The target is the putative Se/S carrier protein-like domain-containing protein from Bacillota.

Target sequence: MRYLIMCRSLTYAQRAARALERSGIGTGVLKAPAGLTGNGCSYCVAVSAAKGQRAVNILRSENLLQGKVFLQKSDNSTEEVRL

Starting antibody Fv, with heavy chain (HC) and light chain (LC) each numbered sequentially: VH: EVQLVESGGGLVQPGGSLRLSCAASGFTLSSYHMNWVRQAPGKGLEWVGEIENENGIITTHYAESVKGRFTISRDDSKNSLYLQMNSLKTEDTAVYYCARQSVIDRSYRGPFSYLDPWGQGTTVTVSS VL: DIVMTQTPLSLSVTPGQPASISCKSSQSLVDYLGGAYLNWVLQKPGQSPQRLIYEGSKRFSGVPDRFSGSGSGTDFTLKISRVEAEDVGVYYCMQTKDLLTFGQGTKLEIK

Folding the sequences together gives this model.
């Protein structure tokens, strides 16, 4: 399981990923999964489930949290979460 | 055939202003992340800034050396990109290129960017 | 900003001989999903820059197979197995992991 943190652009996703990596959180940037591209978000940052709350806290504090956060489960289903 | 053509360069005094244009043909400019890159005489390439459009959301980012003085914009009806340069300094003397940013999305790997095409460049000279 | 450092800054090569250009970044250009956020760009004399290599090692269409890119993490290399006259120009590495930055450039000349 992992969290997908939605971002409005590739550049914002890269900026968010860099901020998390500076704090020791491993990340990946990817195109937003089908069905999650709404609300102006085309890319996302993936983080492990264990790091999700810390990741969101960092992004919020740096004003880099732009979109919704989803929990992606092992069957690839997603649910919106509020962290 | 995809093509970018810059124009609007010239001689200007320090403290002056100049507006560069970049006309796109063969593709819809507003569908792509666009960049300005400059090259001072005898020097290497330096990124200046970018403009993105993701689902109608427009954002810009700038190199620290130009932030607050340069503004990137576009006119979709003219398929054109602009660089407004204010408070020009002698160190802004360069050839200015616009470049389209293309992205390769892969299912196993993250998106990878590259610049293509580049325009031919337009020369800005800032001197007394 | 991610600082990109190229060596050498100038290279003079006899035609038919190999050339090698190093690019080092101040931070890793790979992420957990793999691949390298590193491009090589060539600027021939009097011309605008043109694409050469993406993802650290992949040639764009039309780029001769004598060009090869390699490396990972922070260390990347561009090699030309047999330099030809048309290869003269300035080679730049460029990172795309964050806001774009370029190496200083390596000028390749024929001696």
């Amino acid at each position: 399981m992992r969290y997908l943190i939605m971002c409005r652009s590739l550049t914002y996703a890269q900026r968010a990923a860099r901020a998390l990596e500076r704090s020791g959180i491993g990340t990946g940037v990817l195109k937003a999964p089908a069905g999650l591209t709404g609300n102006g978000c085309s890319y996302c940052v993936a983080v492990s489930a264990a790091k999700g709350q810390r990741a969101v806290n960092i992004l919020r504090s740096e004003n880099l949290l732009q979109g919704k956060v989803f929990l992606q489960k092992s069957d690839n289903s997603t649910e919106e979460v509020r962290l | 055939e995809v093509q970018l053509v810059e124009s609007g360069g010239g001689l200007v005094q320090p403290g002056g202003s100049l507006r560069l244009s970049c006309a796109a043909s063969g593709f819809t400019l507003s569908s792509y992340h666009m960049n300005w890159v400059r090259q001072a005489p005898g020097k290497g390439l330096e990124w200046v800034g970018e403009i993105e459009n993701e689902n109608g959301i427009i954002t810009t980012h700038y190199a620290e050396s130009v932030k607050g003085r340069f503004t990137i914009s576009r006119d979709d009806s003219k398929n054109s990109l602009y660089l407004q340069m204010n408070s020009l300094k002698t160190e802004d003397t360069a050839v200015y290129y616009c470049a389209r940013q293309s992205v390769i999305d892969r299912s196993y790997r993250g998106p990878f960017s590259y610049l293509d095409p580049w325009g031919q460049g337009t020369t800005v000279t800032v001197s007394s | 900003d991610i600082v990109m450092t190229q060596t050498p800054l100038s290279l003079s090569v006899t035609p038919g001989q190999p050339a090698s250009i190093s690019c080092k970044s101040s931070q890793s250009l790979v992420d957990y999903l793999g691949g390298a956020y590193l491009n090589w760009v060539l600027q021939k004399p009097g011309q605008s820059p043109q694409r050469l290599i993406y993802e650290g090692s992949k040639r764009f269409s039309g780029v001769p197979d004598r060009f090869s890119g390699s490396g990972s993490g922070t260390d990347f290399t561009l090699k030309i197995s047999r330099v030809e006259a048309e290869d003269v120009g300035v080679y730049y590495c460029m990172q795309t992991k964050d806001l774009l930055t370029f190496g200083q450039g390596t000028k390749l000349e024929i001696k």

All structures and effects on binding described here are computed, and none has been tested by experiment.

The first candidate is HC E52→M, in CDR-H2, where the glutamate hydrogen bonds to target S9 and to both the side chain and backbone of T11. Modeling the swap suggests poorer binding, and the starting design stays. The variant cannot be placed reliably on the target. Methionine has similar reach but lacks the carboxylate, so it probably gives up these bonds without supplying a useful substitute.

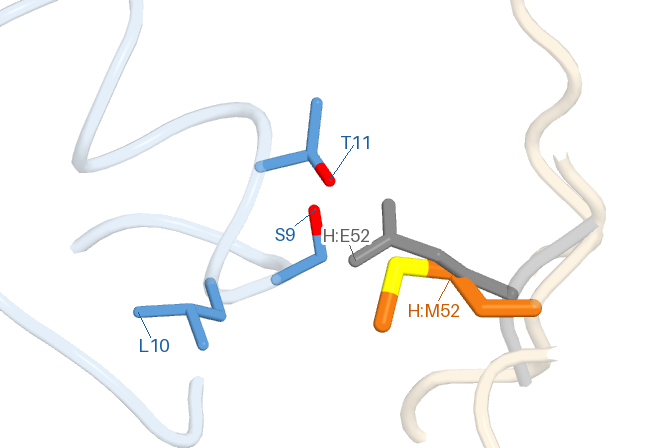
HC E52→M is overlaid on the earlier pose beside target S9, L10 and T11, with the old side chain gray, the new one orange and the target blue. These views use one predicted model apiece and draw its polar contacts as dashes; the discussion ignores those that don't recur across predictions.

HC H33→L replaces a CDR-H1 histidine that only grazes target T11. In a word, the prediction is better, and this becomes the best design so far. Leucine is just as marginal a contact, but HC E52 now rests against target S9 and hydrogen bonds to the backbone of L10, while HC E54 packs against target S42. The benefit may therefore be indirect, through the seating of CDR-H2.

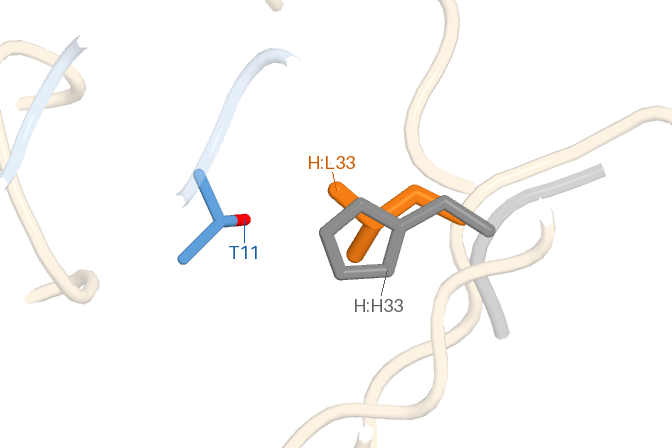
HC H33→L is shown with target T11.

LC Y32→K alters a CDR-L1 tyrosine that lies against target G26, T27, A46 and V47 and shares a backbone-to-backbone hydrogen bond with T27. The variant is expected to be far less able to bind than the best design so far, and is set aside. No dependable binding geometry emerges. A flexible, charged lysine is probably a poor substitute for a broad ring on this largely uncharged patch.

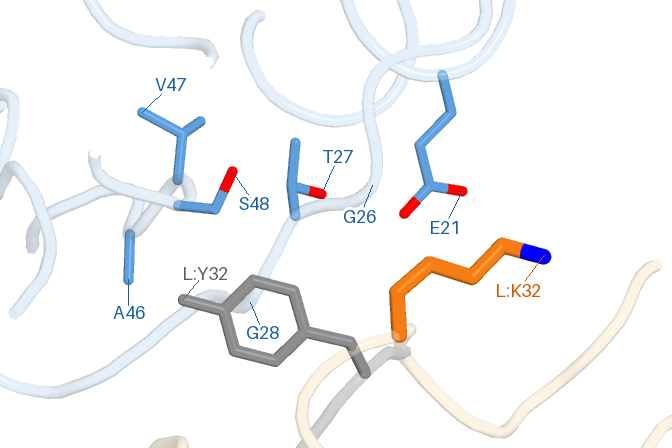
LC Y32→K is shown among target residues including G26, T27, A46 and V47.

LC L99→F enlarges a CDR-L3 leucine that leans on target R15. The calculation points to much poorer binding, so leucine stays. The new contacts are uncertain, though one possibility is that the rigid ring does not fit the space available beside the arginine.

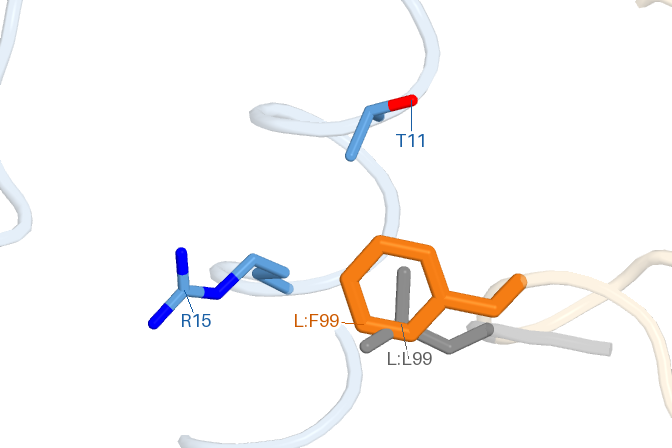
LC L99→F appears beside target T11 and R15.

Next door, LC D98→S replaces an aspartate that forms salt bridges with target R15 and R18 and also packs against R18. The predicted verdict is far worse, and the swap is dropped. The model finds no convincing arrangement for the complex. Serine presumably loses the charge pairing while being too small to compensate by covering the target helix.

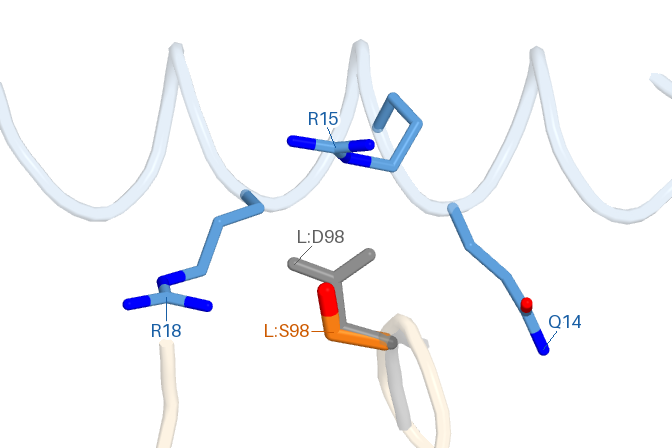
LC D98→S is overlaid on the earlier pose near target Q14, R15 and R18.

LC D31→N + LC D98→E changes two aspartates, the first resting against target G28 and the second bridging target R15 and R18. The pair is predicted to leave the antibody much less able to bind, and neither swap is kept. The variant's position on the target is unresolved. Losing a charge in CDR-L1 or lengthening the acid in CDR-L3 could each be responsible, and their effects cannot be separated.

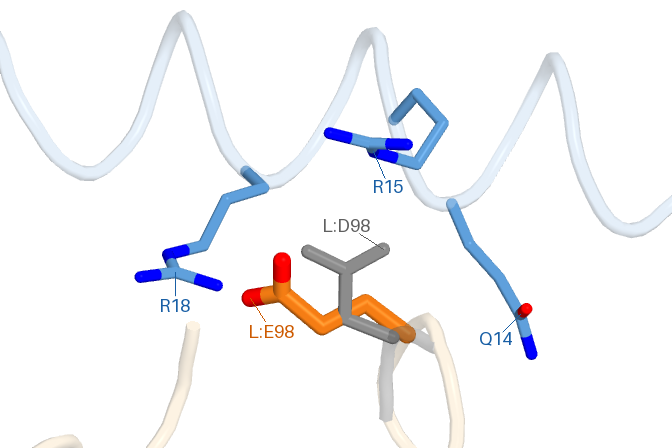
LC D98→E is overlaid on the earlier pose with target Q14, R15 and R18.

LC K97→T exchanges the CDR-L3 lysine that forms a salt bridge with target E21. Modeling suggests far weaker binding, and lysine remains. There is no trustworthy structure to inspect, but a short, neutral threonine cannot reproduce the ion pair, which is a plausible cause.

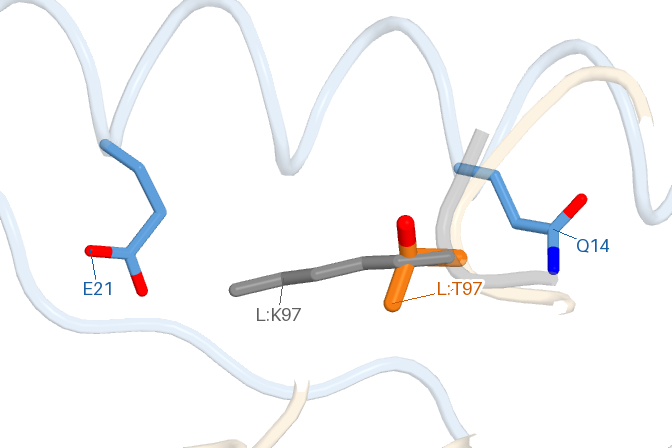
LC K97→T is shown with target Q14 and E21.

HC E54→H concerns a CDR-H2 glutamate that sits against target S9, S42 and Y43 and hydrogen bonds to S42. In short, the forecast is much worse, so the glutamate is retained. Where the variant would sit is unclear. A bulkier, mostly neutral ring may be unable to match the carboxylate's fit among these hydroxyl-bearing residues.

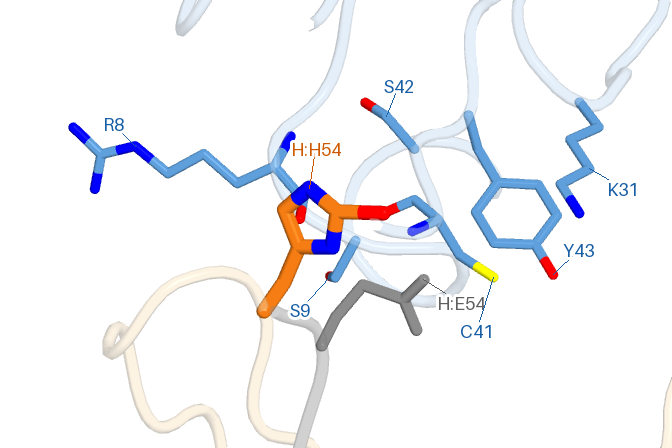
HC E54→H appears among target residues including R8, S9, S42 and Y43.

LC L33→W replaces a CDR-L1 leucine in contact with target G28 and L30. This variant is expected to bind far less well and is not carried forward. It takes up no well-defined position on the target. The large indole may crowd the target strand and keep the loop from approaching closely.

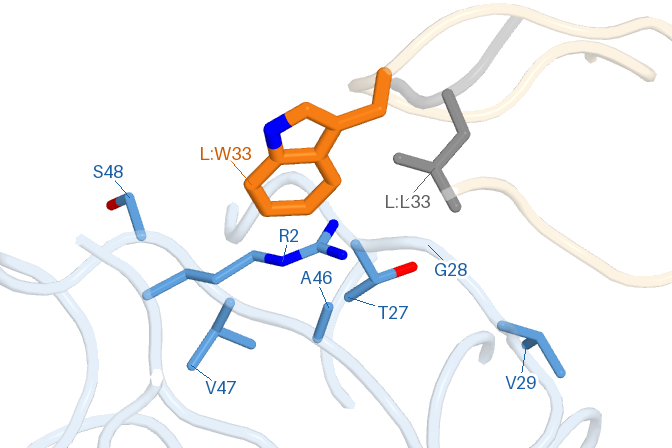
LC L33→W is shown near target residues including T27, G28 and V29.

HC L33→N + LC D98→Y changes both the leucine that brushes target T11 and the aspartate paired with target R15 and R18. The calculation suggests better binding, and both swaps enter the best design so far. HC N33 makes no lasting target contact, whereas LC Y98 lies along target Q14, A17 and R18 and hydrogen bonds to E21. Elsewhere, HC P111 gains contact with target L30, HC E52 loses its bond to the target L10 backbone, and LC L99 loses contact with target R15. Broad coverage of the helix by tyrosine may make up for the salt bridges, although neither swap can be credited alone.

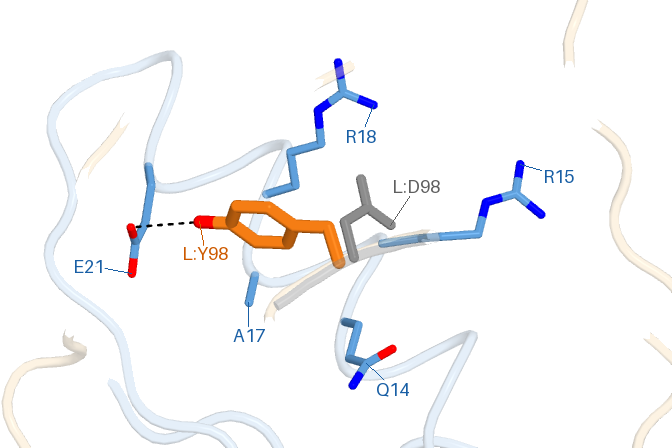
LC D98→Y is shown with target Q14, R15, A17, R18 and E21.

HC P111→V alters a CDR-H3 proline that rests on target V29, L30 and Y43. The computed verdict is better, and valine is carried forward. It keeps those contacts, adds target K31 and forms a backbone-to-backbone hydrogen bond with V29. Proline has no backbone NH, so supplying one probably lets the loop pair with the target strand. This seems to outweigh the loss of HC E54 packing against target S42, HC V103 contact with target L10, and a hydrogen bond from HC D105 to target Y43.

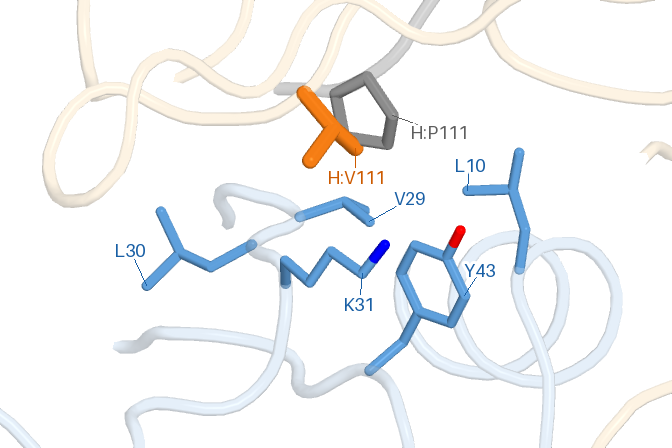
HC P111→V appears with target L10, V29, L30, K31 and Y43.

HC I57→T replaces a CDR-H2 isoleucine that scarcely reaches target R8. The variant is expected to bind about as well, and the best design so far stands. Threonine has no consistent target contact, and the hydrogen bond from HC E54 to target S42 disappears. The position appears too peripheral for this change to matter much.

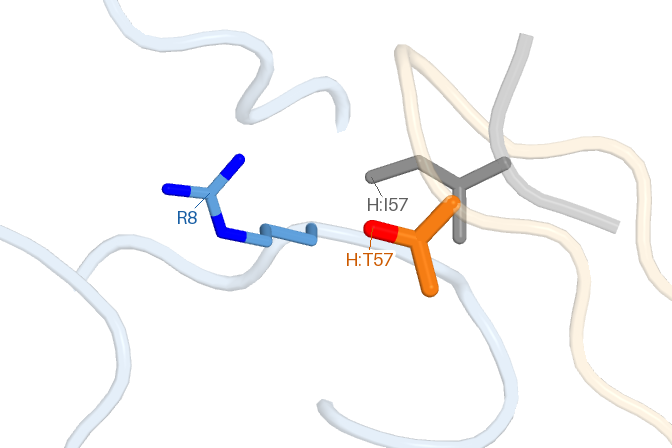
HC I57→T is shown beside target R8.

HC S107→G removes a CDR-H3 side chain in glancing contact with target L30. Modeling suggests improved binding, and glycine is adopted. It remains at the fringe of L30, while LC Y32 gains a hydrogen bond to target R2 and LC L33 loses contact with target G28. The local contacts do not explain the gain, though glycine's backbone freedom may help the loop settle.

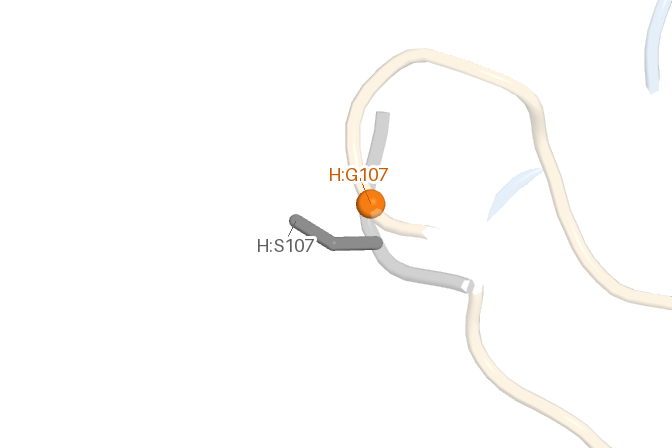
HC S107→G is shown with no target residue near enough to draw.

HC E50→H + HC E52→Y replaces two CDR-H2 glutamates, both hydrogen bonded to target T11 and the second also to S9. In a word, the prediction is neutral, and the glutamates stay. HC H50 packs against target T11, and HC Y52 against S9 and T11. New hydrogen bonds join HC N33 to target T11 and HC E54 to target Q66. Meanwhile, HC E54 and N55 lose their bonds to target S42, and HC H61 loses contact with target T11. Ring packing and new polar contacts apparently balance what is given up.

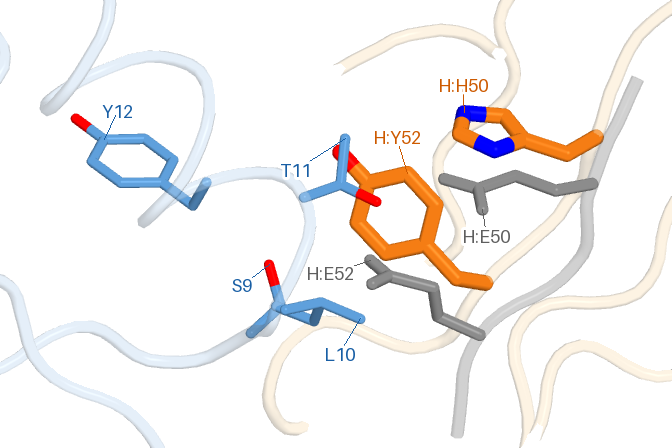
HC E50→H + HC E52→Y is shown with target S9, L10, T11 and Y12.

HC N55→R lengthens a CDR-H2 residue that hydrogen bonds to target S42. The antibody is predicted to be about as able to bind as before, so asparagine is kept. Arginine rests against target G40 instead, which suggests an even trade of one modest loop contact for another.

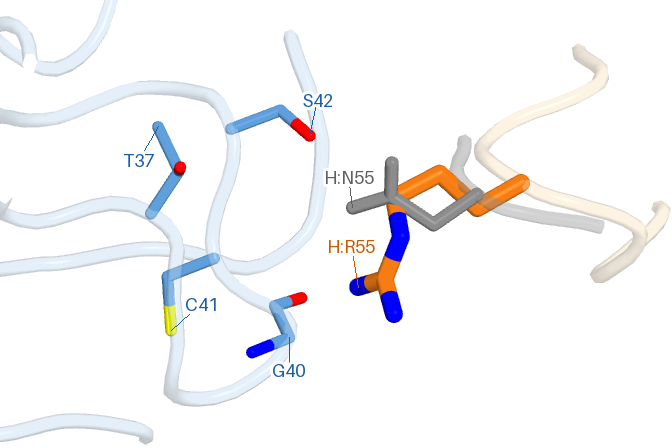
HC N55→R appears near target T37, G40, C41 and S42.

HC G110→E adds a side chain where CDR-H3 lightly touches target V29 and L30. The calculation indicates much poorer binding, and glycine remains. Glutamate makes no closer contact with either residue, and target R2 loses both its packing with HC Y108 and its hydrogen bond with LC Y32. Added bulk, charge or backbone restraint may shift the neighboring loops.

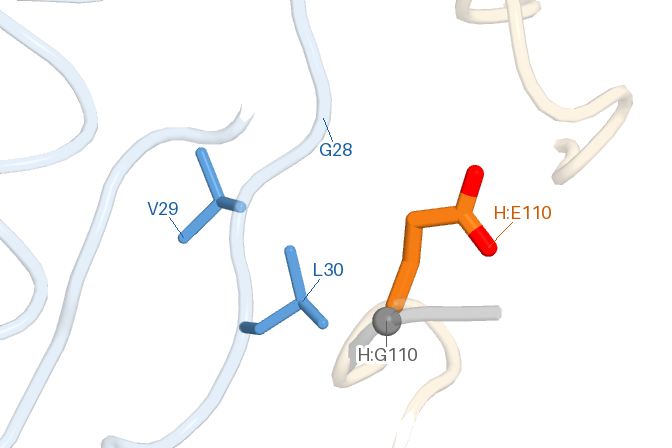
HC G110→E is shown beside target G28, V29 and L30.

HC D105→R + LC Y98→P changes a CDR-H3 aspartate lying against target K31 and the tyrosine covering target Q14 and R18. The predicted verdict is far worse, and neither swap is retained. The bound arrangement is too uncertain to read. Arginine could repel target K31, while proline removes the aromatic surface and constrains CDR-L3, so either or both may be responsible.

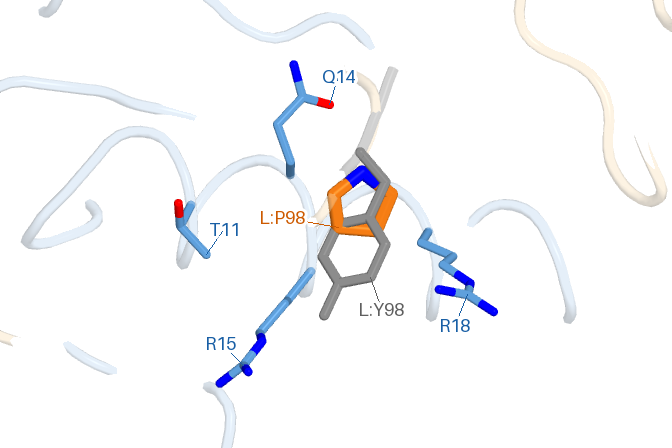
LC Y98→P is shown with target T11, Q14, R15 and R18.

The best design overall differs from the start by HC H33→N + HC S107→G + HC P111→V + LC D98→Y. It is predicted to bind far better than the starting design, and its interface is modeled with confidence.

Final sequence: VH: EVQLVESGGGLVQPGGSLRLSCAASGFTLSSYNMNWVRQAPGKGLEWVGEIENENGIITTHYAESVKGRFTISRDDSKNSLYLQMNSLKTEDTAVYYCARQSVIDRGYRGVFSYLDPWGQGTTVTVSS VL: DIVMTQTPLSLSVTPGQPASISCKSSQSLVDYLGGAYLNWVLQKPGQSPQRLIYEGSKRFSGVPDRFSGSGSGTDFTLKISRVEAEDVGVYYCMQTKYLLTFGQGTKLEIK

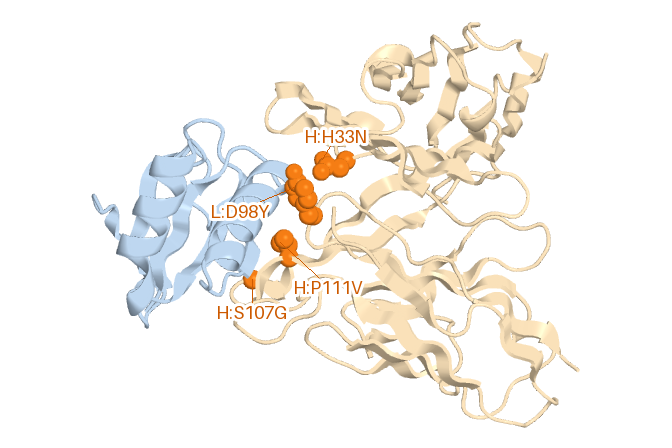
The whole final complex is shown with the target pale blue, the antibody pale orange and the side chains that differ from the start as orange spheres.

The predictions favor a binder that meets the target's T27 to K31 stretch with both backbone hydrogen bonds and close packing. Valine suits HC 111 better than proline, offering a backbone NH as well as a compact hydrophobic side chain. Tyrosine suits LC 32, where it covers target G26 to G28 and bonds to T27 and R2, while LC Y37 bonds to the backbone of target V29. Nearby, the models prefer glycine at HC 107 and HC 110, and disfavor glutamate at HC 110, lysine at LC 32 and tryptophan at LC 33.

Along the target helix, they favor lysine at LC 97 opposite target E21, alongside a backbone hydrogen bond from LC T96 to target Q14. LC 98 appears to need a substantial interaction, whether the salt bridges of aspartate or, as in the best design, the packing of tyrosine against target Q14 and R18. Serine there fares poorly, as does phenylalanine at LC 99. Glutamate and proline at LC 98 are suspect only on the evidence of paired swaps.

Around target S9, T11 and S42, the predictions favor hydrogen-bonding side chains, with glutamates at HC 50, 52 and 54. Histidine and tyrosine together are an even alternative at HC 50 and 52, but methionine at HC 52 and histidine at HC 54 are disfavored. HC 55 and HC 57 tolerate the swaps tried with little change in expected binding.